The target is a UPF0033 domain-containing protein from a SAR202 cluster bacterium, or possibly one domain of it. Its site comprised a loop bearing Cys10 and Pro11 and two helical stretches. One presented Tyr12, Met14, Met15, Val18, Asp19 and Lys22, and the other Asp41, Thr42, Pro45, Gln46, Arg49 and Phe50 — but positions are best read against the sequences themselves.

Target sequence: MELDVRGEICPYPMMKAVDAMKQLKGSDSVVVITDHAPCLDTIPPQAGRFGYTCEIEESGGAEWTIKLIPNGGVS

Starting binder sequence: SKNELKKKIKKIIDKAVERRADDSKVEELKKFADDMADDELDEMLEEYDPDNIEKQAEKYAKQFGMMFLLSKEDTEEIEDILLNYLKNQ

A model of the two together, with the target as the first chain:
């Protein structure tokens, strides 16, 4: 599932990421595309609560891709 | 009590959300904030460390401030509330 939240600020990107993880329940990954730097600090802690790991990629120009990947077999 | 702690924290966050959100999103954001605050406060209490209550209060107040874009004043108010609660444990 891909969530393009560029132009959005806290808490909306985090809320959308949490809602997606709750909906999918580990059946698919969540990719969050953001240009709001605080997402790098707010979203990763939520991933652990729902059994996801978090990978962050910089795309340059103050944009980041936050990949939420289900751990599988643990929960 | 823990319920009184949660009410105080929620009140501060709710006021900040009301200042920022559209009327159509205010209730959704408040519900999300309440659920997140419950989870964060429960986590703080599970990690309770009587030797480091000031650091713990600062840590969680900063998390609330960052999560909800709270003012410096609101964040400091939350830190004081958390610290007073932890002191009375």
């Amino acid at each position: 599932m891909e969530l393009d939240v560029r132009g959005e600020i806290c808490p909306y990107p985090m809320m959308k990421a949490v809602d997606a993880m709750k909906q999918l329940k580990g059946s698919d990954s969540v990719v969050v595309i953001t240009d709001h730097a605080p997402c790098l600090d707010t979203i990763p802690p939520q991933a652990g609560r729902f059994g996801y790991t978090c990978e962050i990629e910089e795309s340059g120009g103050a944009e980041w891709t936050i990949k939420l990947i289900p751990n599988g077999g643990v929960s | 009590s823990k319920n009184e702690l949660k009410k105080k924290i929620k009140k501060i966050i709710d006021k900040a959300v009301e200042r920022r959100a559209d009327d159509s999103k205010v209730e959704e954001l408040k519900k999300f904030a309440d659920d997140m605050a419950d989870d964060e406060l429960d986590e703080m209490l599970e990690e309770y460390d009587p030797d480091n209550i000031e650091k713990q209060a600062e840590k969680y107040a900063k998390q609330f401030g960052m999560m909800f874009l709270l003012s410096k004043e609101d964040t400091e108010e939350i830190e004081d509330i958390l610290l007073n609660y932890l002191k009375n444990q």

All structures and binding outcomes here were predicted by computation, and none came from an assay. The 89-residue minibinder met the target mainly through its second and third helices. Each step altered the baseline, the best design up to that point.

Step 1 made Glu28Lys and Asp39Ile in helix 2, and came out ahead of the starting design in the prediction. Glu28 had rested on the target's Met15, close to the like charge of Asp19. Lysine kept the packing and formed a salt bridge with Asp19, plausibly turning repulsion into attraction. Ile39 gave up a salt bridge with the target's Arg49 and packed against it instead. Both changes were carried forward, their separate contributions unknown.

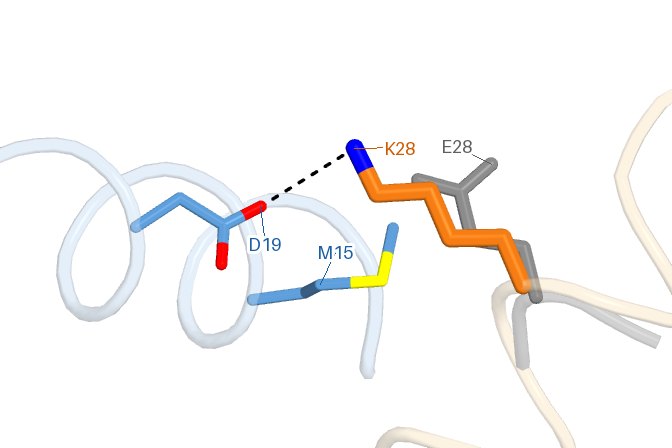
Glu28Lys beside the target's Met15 and Asp19, with the old side chain gray, the new one orange and target residues blue. The close-ups each come from a single predicted structure, whose polar contacts are dashed; only those that persist from model to model count as bonds in the text.

Step 2 combined Glu40Met, Gln63Glu and Met66Leu, and was superior by the score. Met40 traded its salt bridge with the target's Arg49 for packing, while Glu63 on helix 3, where glutamine had made no stable contact, formed a new bridge to that arginine. Leu66 only grazed the target's Thr42, whereas methionine had lain against both Asp41 and Thr42. The binder's Met36 and Ile39 also reached the target's Phe50. Arginine offers a greasy stem as well as a charged tip, so a mix of nonpolar and acidic neighbours may have suited it. All three changes entered the baseline.

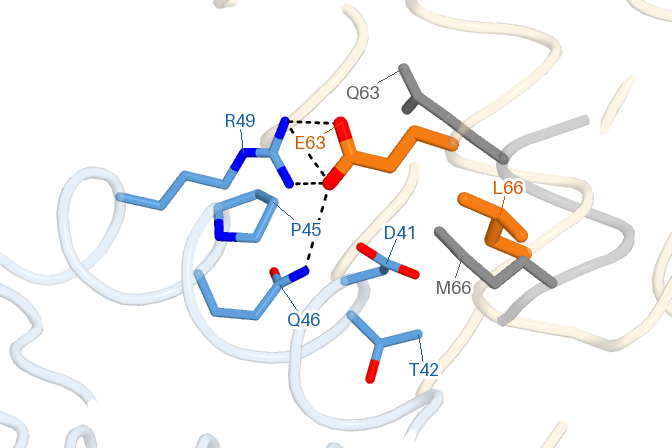
Met66Leu and Gln63Glu with the target's Asp41, Thr42, Pro45, Gln46 and Arg49.

With Ile39Lys and Glu63Asp, step 3 fell far behind in the prediction, and the binder could not be placed reliably on the target. Lysine put a positive charge where isoleucine had covered the target's Arg49 and Phe50, and the shorter aspartate may have struggled to reach Arg49. Either could have been responsible, and neither was kept.

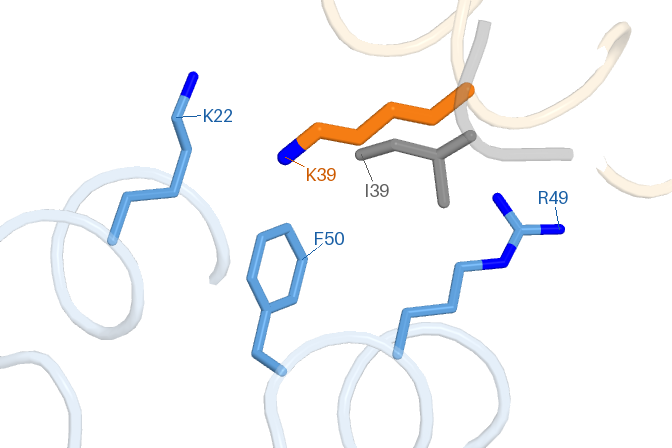
Ile39Lys with the target's Lys22, Arg49 and Phe50.

Step 4, Leu29Ile with Leu69Met, came out ahead in the prediction. On helix 2, Ile29 retained leucine's contacts with the target's Pro11 and Tyr12 and added Met15. In the loop after helix 3, Met69 lay against the target's Cys10 as leucine had. A closer nonpolar fit was a possible explanation, and the pair joined the baseline.

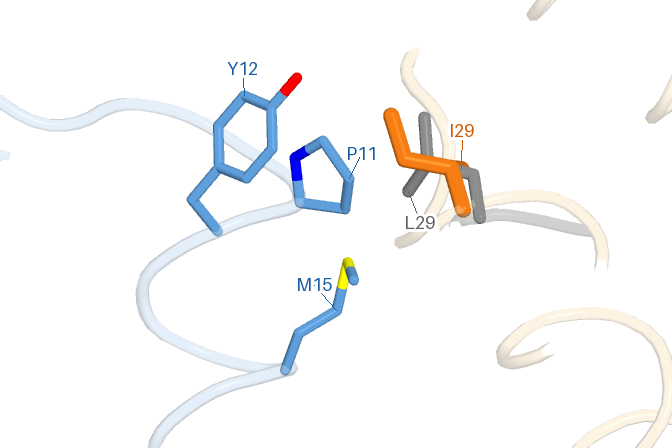
Leu29Ile with the target's Pro11, Tyr12 and Met15.

Asp35Glu, Glu43Asp and Phe68Tyr left step 5 about level by the score. The longer Glu35 made a salt bridge to the target's Lys22, which aspartate had only brushed. Asp43 preserved the bridge to the target's Arg49, and Tyr68 gained contact with its Pro11. The binder's Met40 came away from Arg49, however, so gains and losses may have cancelled. The baseline stood.

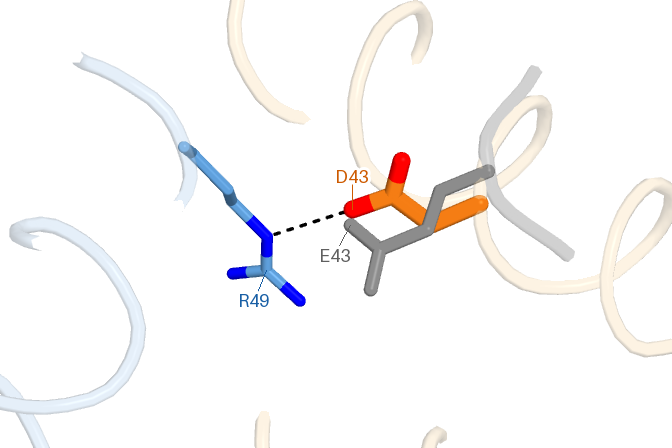
Glu43Asp with the target's Arg49.

Step 6 introduced Glu43Gly and Phe68Val, and was inferior by the score. Glycine removed a salt bridge to the target's Arg49 and also tends to loosen a helix. Neither phenylalanine nor valine at 68 held a lasting contact, making position 43 the likelier cause. The binder's Glu63 also lost a hydrogen bond it made in the baseline to the target's Gln46. The changes were dropped.

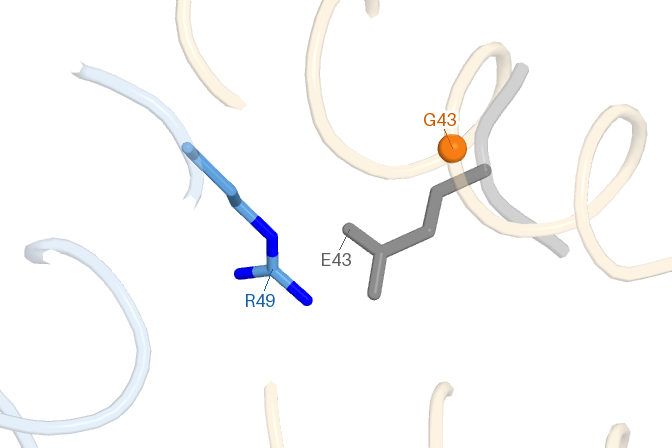
Glu43Gly with the target's Arg49.

Lys25Leu and Glu63Lys put step 7 far behind in the prediction, with no dependable model of the complex. Lys25 had leaned on the target's Tyr12. Glu63 had touched its Pro45, hydrogen-bonded to Gln46 and paired with Arg49. Reversing that charge probably brought repulsion from the arginine, though the leucine may have shared the blame. Both were discarded.

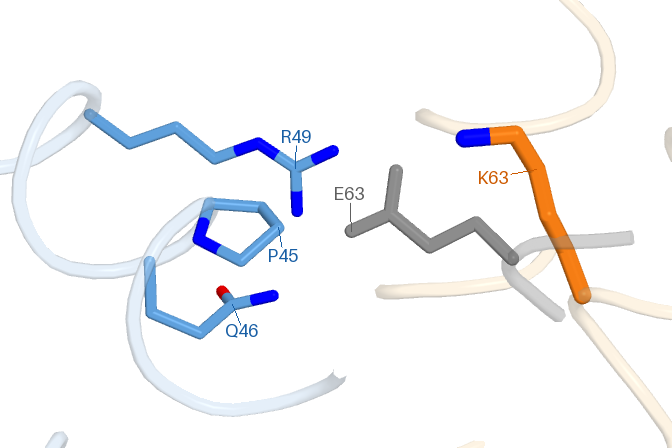
Glu63Lys with the target's Pro45, Gln46 and Arg49.

Step 8 paired Ile29Leu with Phe32Tyr and proved far inferior by the score. Both positions kept their partners, and although the binder's Glu63 lost its bond to the target's Gln46, the contacts hardly explained so large a drop. Leucine had occupied position 29 in earlier baselines, which cast suspicion on Tyr32. Its hydroxyl may have sat poorly among the target's nonpolar Met14, Met15 and Val18. The baseline was unchanged.

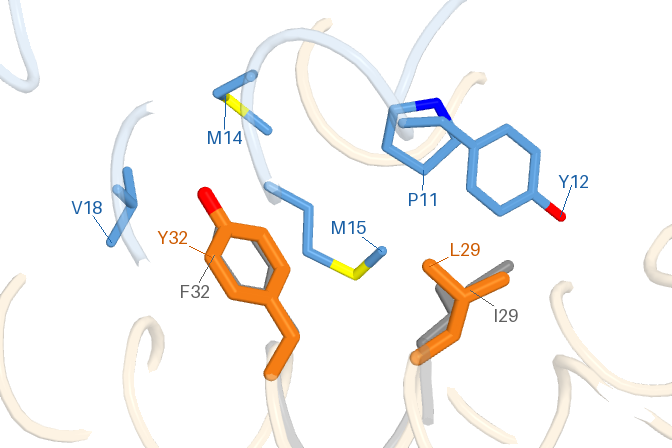
Phe32Tyr and Ile29Leu with the target's Pro11, Tyr12, Met14, Met15 and Val18.

In step 9, Asp23Pro, Lys31Asn and Ile39Glu came out far behind in the prediction. Glu39 formed a salt bridge with the target's Lys22 but abandoned the packing on Arg49 and Phe50. Positions 23 and 31 had no stable target contact before or after, although proline and asparagine could have affected helix 2 itself. None was retained.

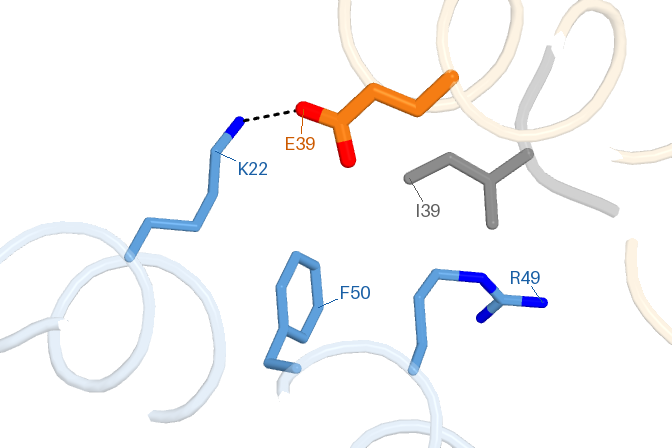
Ile39Glu with the target's Lys22, Arg49 and Phe50.

Step 10 made Met36Ile and Met40Phe, a combination far inferior by the score. Met36 had reached the target's Phe50, whereas the shorter, branched isoleucine merely skimmed Val18. Phe40 still lay against the target's Arg49, but the binder's Lys28 left the target's Met15. Flexible methionines may have fitted here better than stiffer shapes, and both stayed in the baseline.

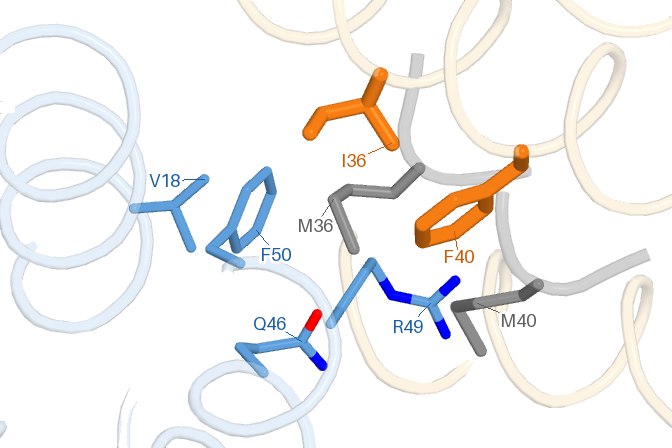
Met36Ile and Met40Phe with the target's Val18, Gln46, Arg49 and Phe50.

Step 11, with Lys25Trp and Met67Ala, finished far behind in the prediction. Tryptophan maintained the contact with the target's Tyr12. On helix 3, alanine scarcely reached the target's Met14, against which Met67 had packed, and so probably left a gap in the nonpolar interface. Neither change went forward.

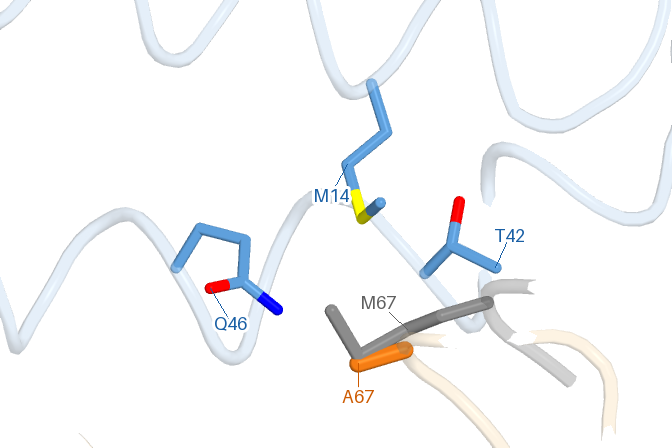
Met67Ala with the target's Met14, Thr42 and Gln46.

Glu43Arg and Met69Phe made step 12 far inferior by the score, and its binding position was uncertain. Arginine replaced an acidic partner of the target's Arg49 with a like charge, and a rigid ring replaced the methionine on the target's Cys10. Repulsion was plausible, as was crowding. Both changes were set aside.

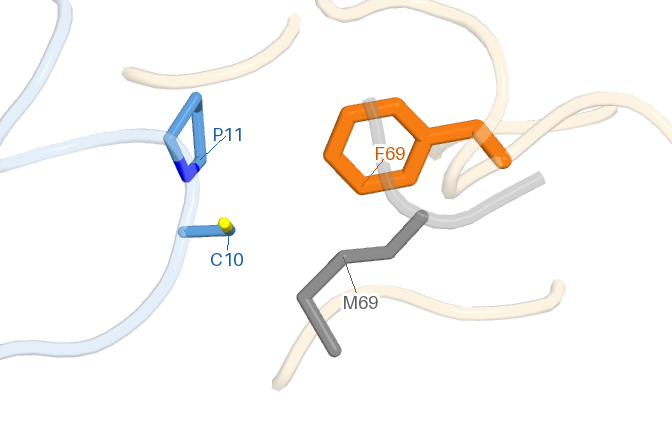
Met69Phe with the target's Cys10 and Pro11.

Step 13 tried Lys28Tyr with Glu63Ala and came out behind in the prediction. In this baseline, Lys28 only packed on the target's Met15. Tyrosine kept that contact, added Tyr12 and hydrogen-bonded to Asp19. Alanine, though, surrendered everything Glu63 had done at the target's Pro45, Gln46 and Arg49, which may have outweighed those gains. The baseline held.

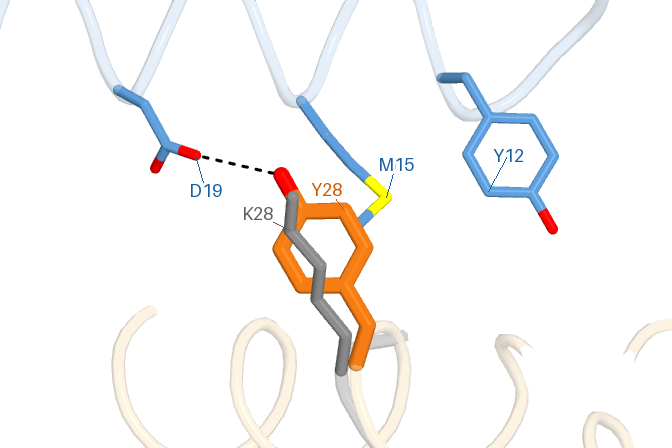
Lys28Tyr with the target's Tyr12, Met15 and Asp19.

The changes in step 14, Ile29Phe and Phe68Tyr, were together inferior by the score. Phe29 stayed on the target's Pro11 and Met15 but lost Tyr12, while position 68 had no lasting contact either way. Since Tyr68 had also appeared in the level step 5, an ill-fitting ring at 29 seemed the likelier cause. Neither was adopted.

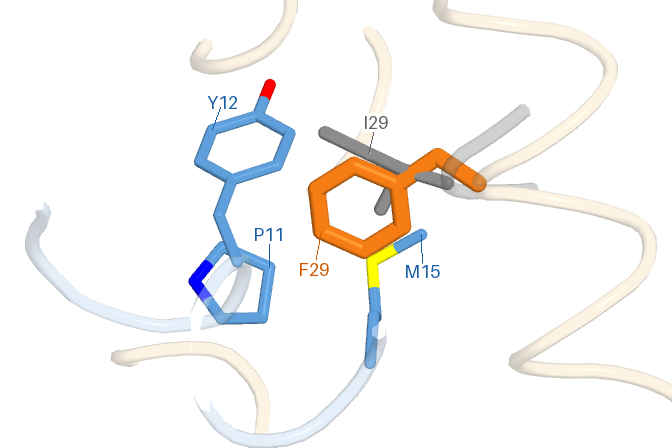
Ile29Phe with the target's Pro11, Tyr12 and Met15.

Step 15 combined Lys28Tyr with Met40Ser and landed far behind in the prediction. Tyr28 again touched the target's Met15 and bonded to Asp19. Serine exchanged packing on the target's Arg49 for a hydrogen bond, while the binder's Met36 lost the target's Phe50 and its Glu63 lost the bond to Gln46. A small polar residue at 40 may have left that region poorly supported. The pair was dropped.

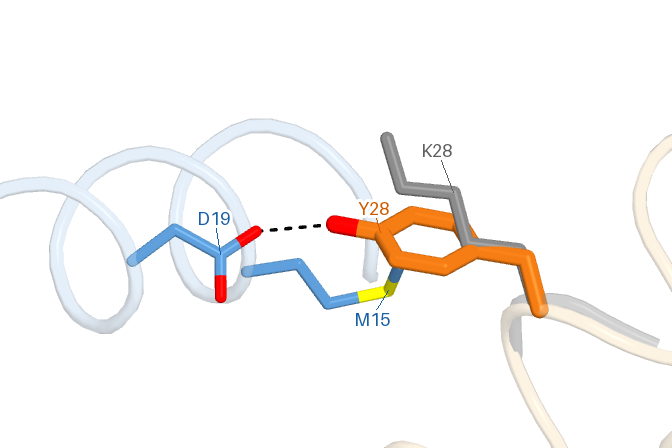
Lys28Tyr with the target's Met15 and Asp19.

For step 16, Lys28Phe, Asp35Gln and Met40Thr gave a design far inferior by the score. Phe28 covered the target's Tyr12 and Met15, and Gln35 stayed only marginally in touch with its Lys22. Thr40 hardly reached the target's Arg49, and the same contacts with Phe50 and Gln46 disappeared as with serine. This again suggested a need for nonpolar length at 40, although position 28 had changed both times. The baseline remained.

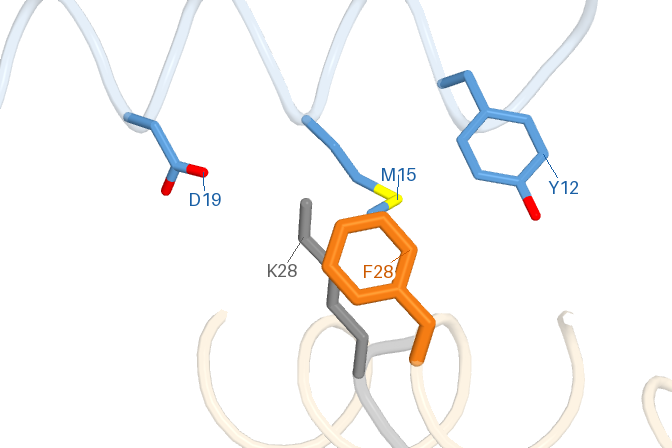
Lys28Phe with the target's Tyr12, Met15 and Asp19.

Step 17 made Asp14Asn and Ile29Val, and came out ahead in the prediction. The binder's position 14, on helix 1, had no stable target contact in either form. The smaller Val29 kept the target's Tyr12 and Met15 but released Pro11, which the binder's Phe68 took up. That rearrangement may have improved the fit, though an indirect effect of Asn14 could not be excluded. Both entered the baseline.

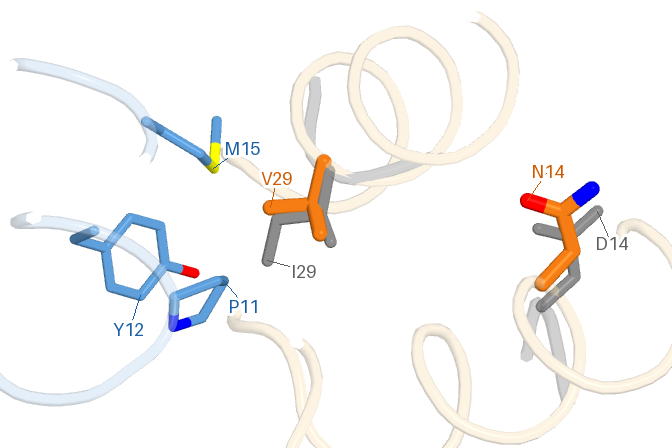
Ile29Val and Asp14Asn with the target's Pro11, Tyr12 and Met15.

With Lys25Arg and Met36Val, step 18 was far inferior by the score and yielded no trustworthy placement. Arginine preserved the charge of the lysine that had rested on the target's Tyr12. Valine was probably too short to reach the target's Phe50, echoing isoleucine in step 10, but it was not tested alone. Neither was kept.

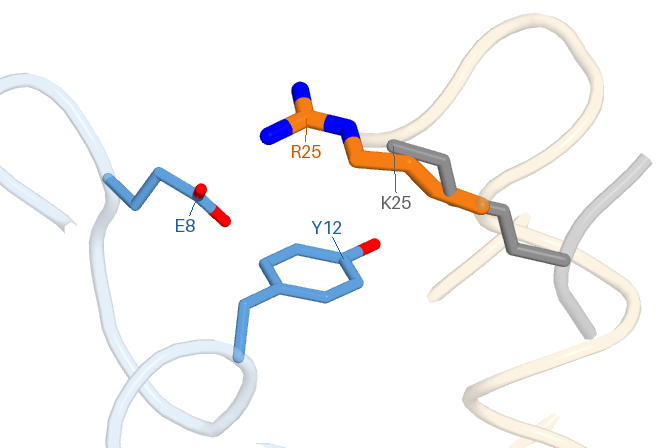
Lys25Arg with the target's Glu8 and Tyr12.

The best design overall was that of step 17, which carried the changes from steps 1, 2, 4 and 17. It came out far ahead of the start in the prediction, with a confidently modelled interface.

Final binder sequence: SKNELKKKIKKIINKAVERRADDSKVEKVKKFADDMADIMLDEMLEEYDPDNIEKQAEKYAKEFGLMFMLSKEDTEEIEDILLNYLKNQ

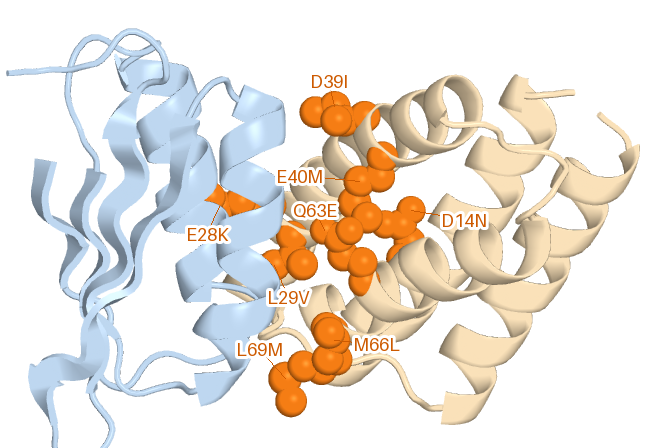
The final complex, with the target pale blue, the binder pale orange and side chains that differ from the start shown as orange spheres.

Although changes were always tested in groups, the predictions favored nonpolar cover across the target's stretch from Cys10 to Val18. The binder supplied this with a compact aliphatic residue at 29, phenylalanine at 32 and 68, and methionine at 67 and 69. Lys25 rested on the target's Tyr12, and Lys28 on its Met15, avoiding an acid beside Asp19.

Around the target's Arg49 and Phe50, the predictions favored packing from the binder's Met36, Ile39 and Met40, together with an acid at 43 and glutamate at 63 to pair with the arginine. They disfavored designs with a positive charge at 43 or 63, a charge at 39, shorter side chains at 36, 40, 63 or 67, a ring at 29, or tyrosine at 32.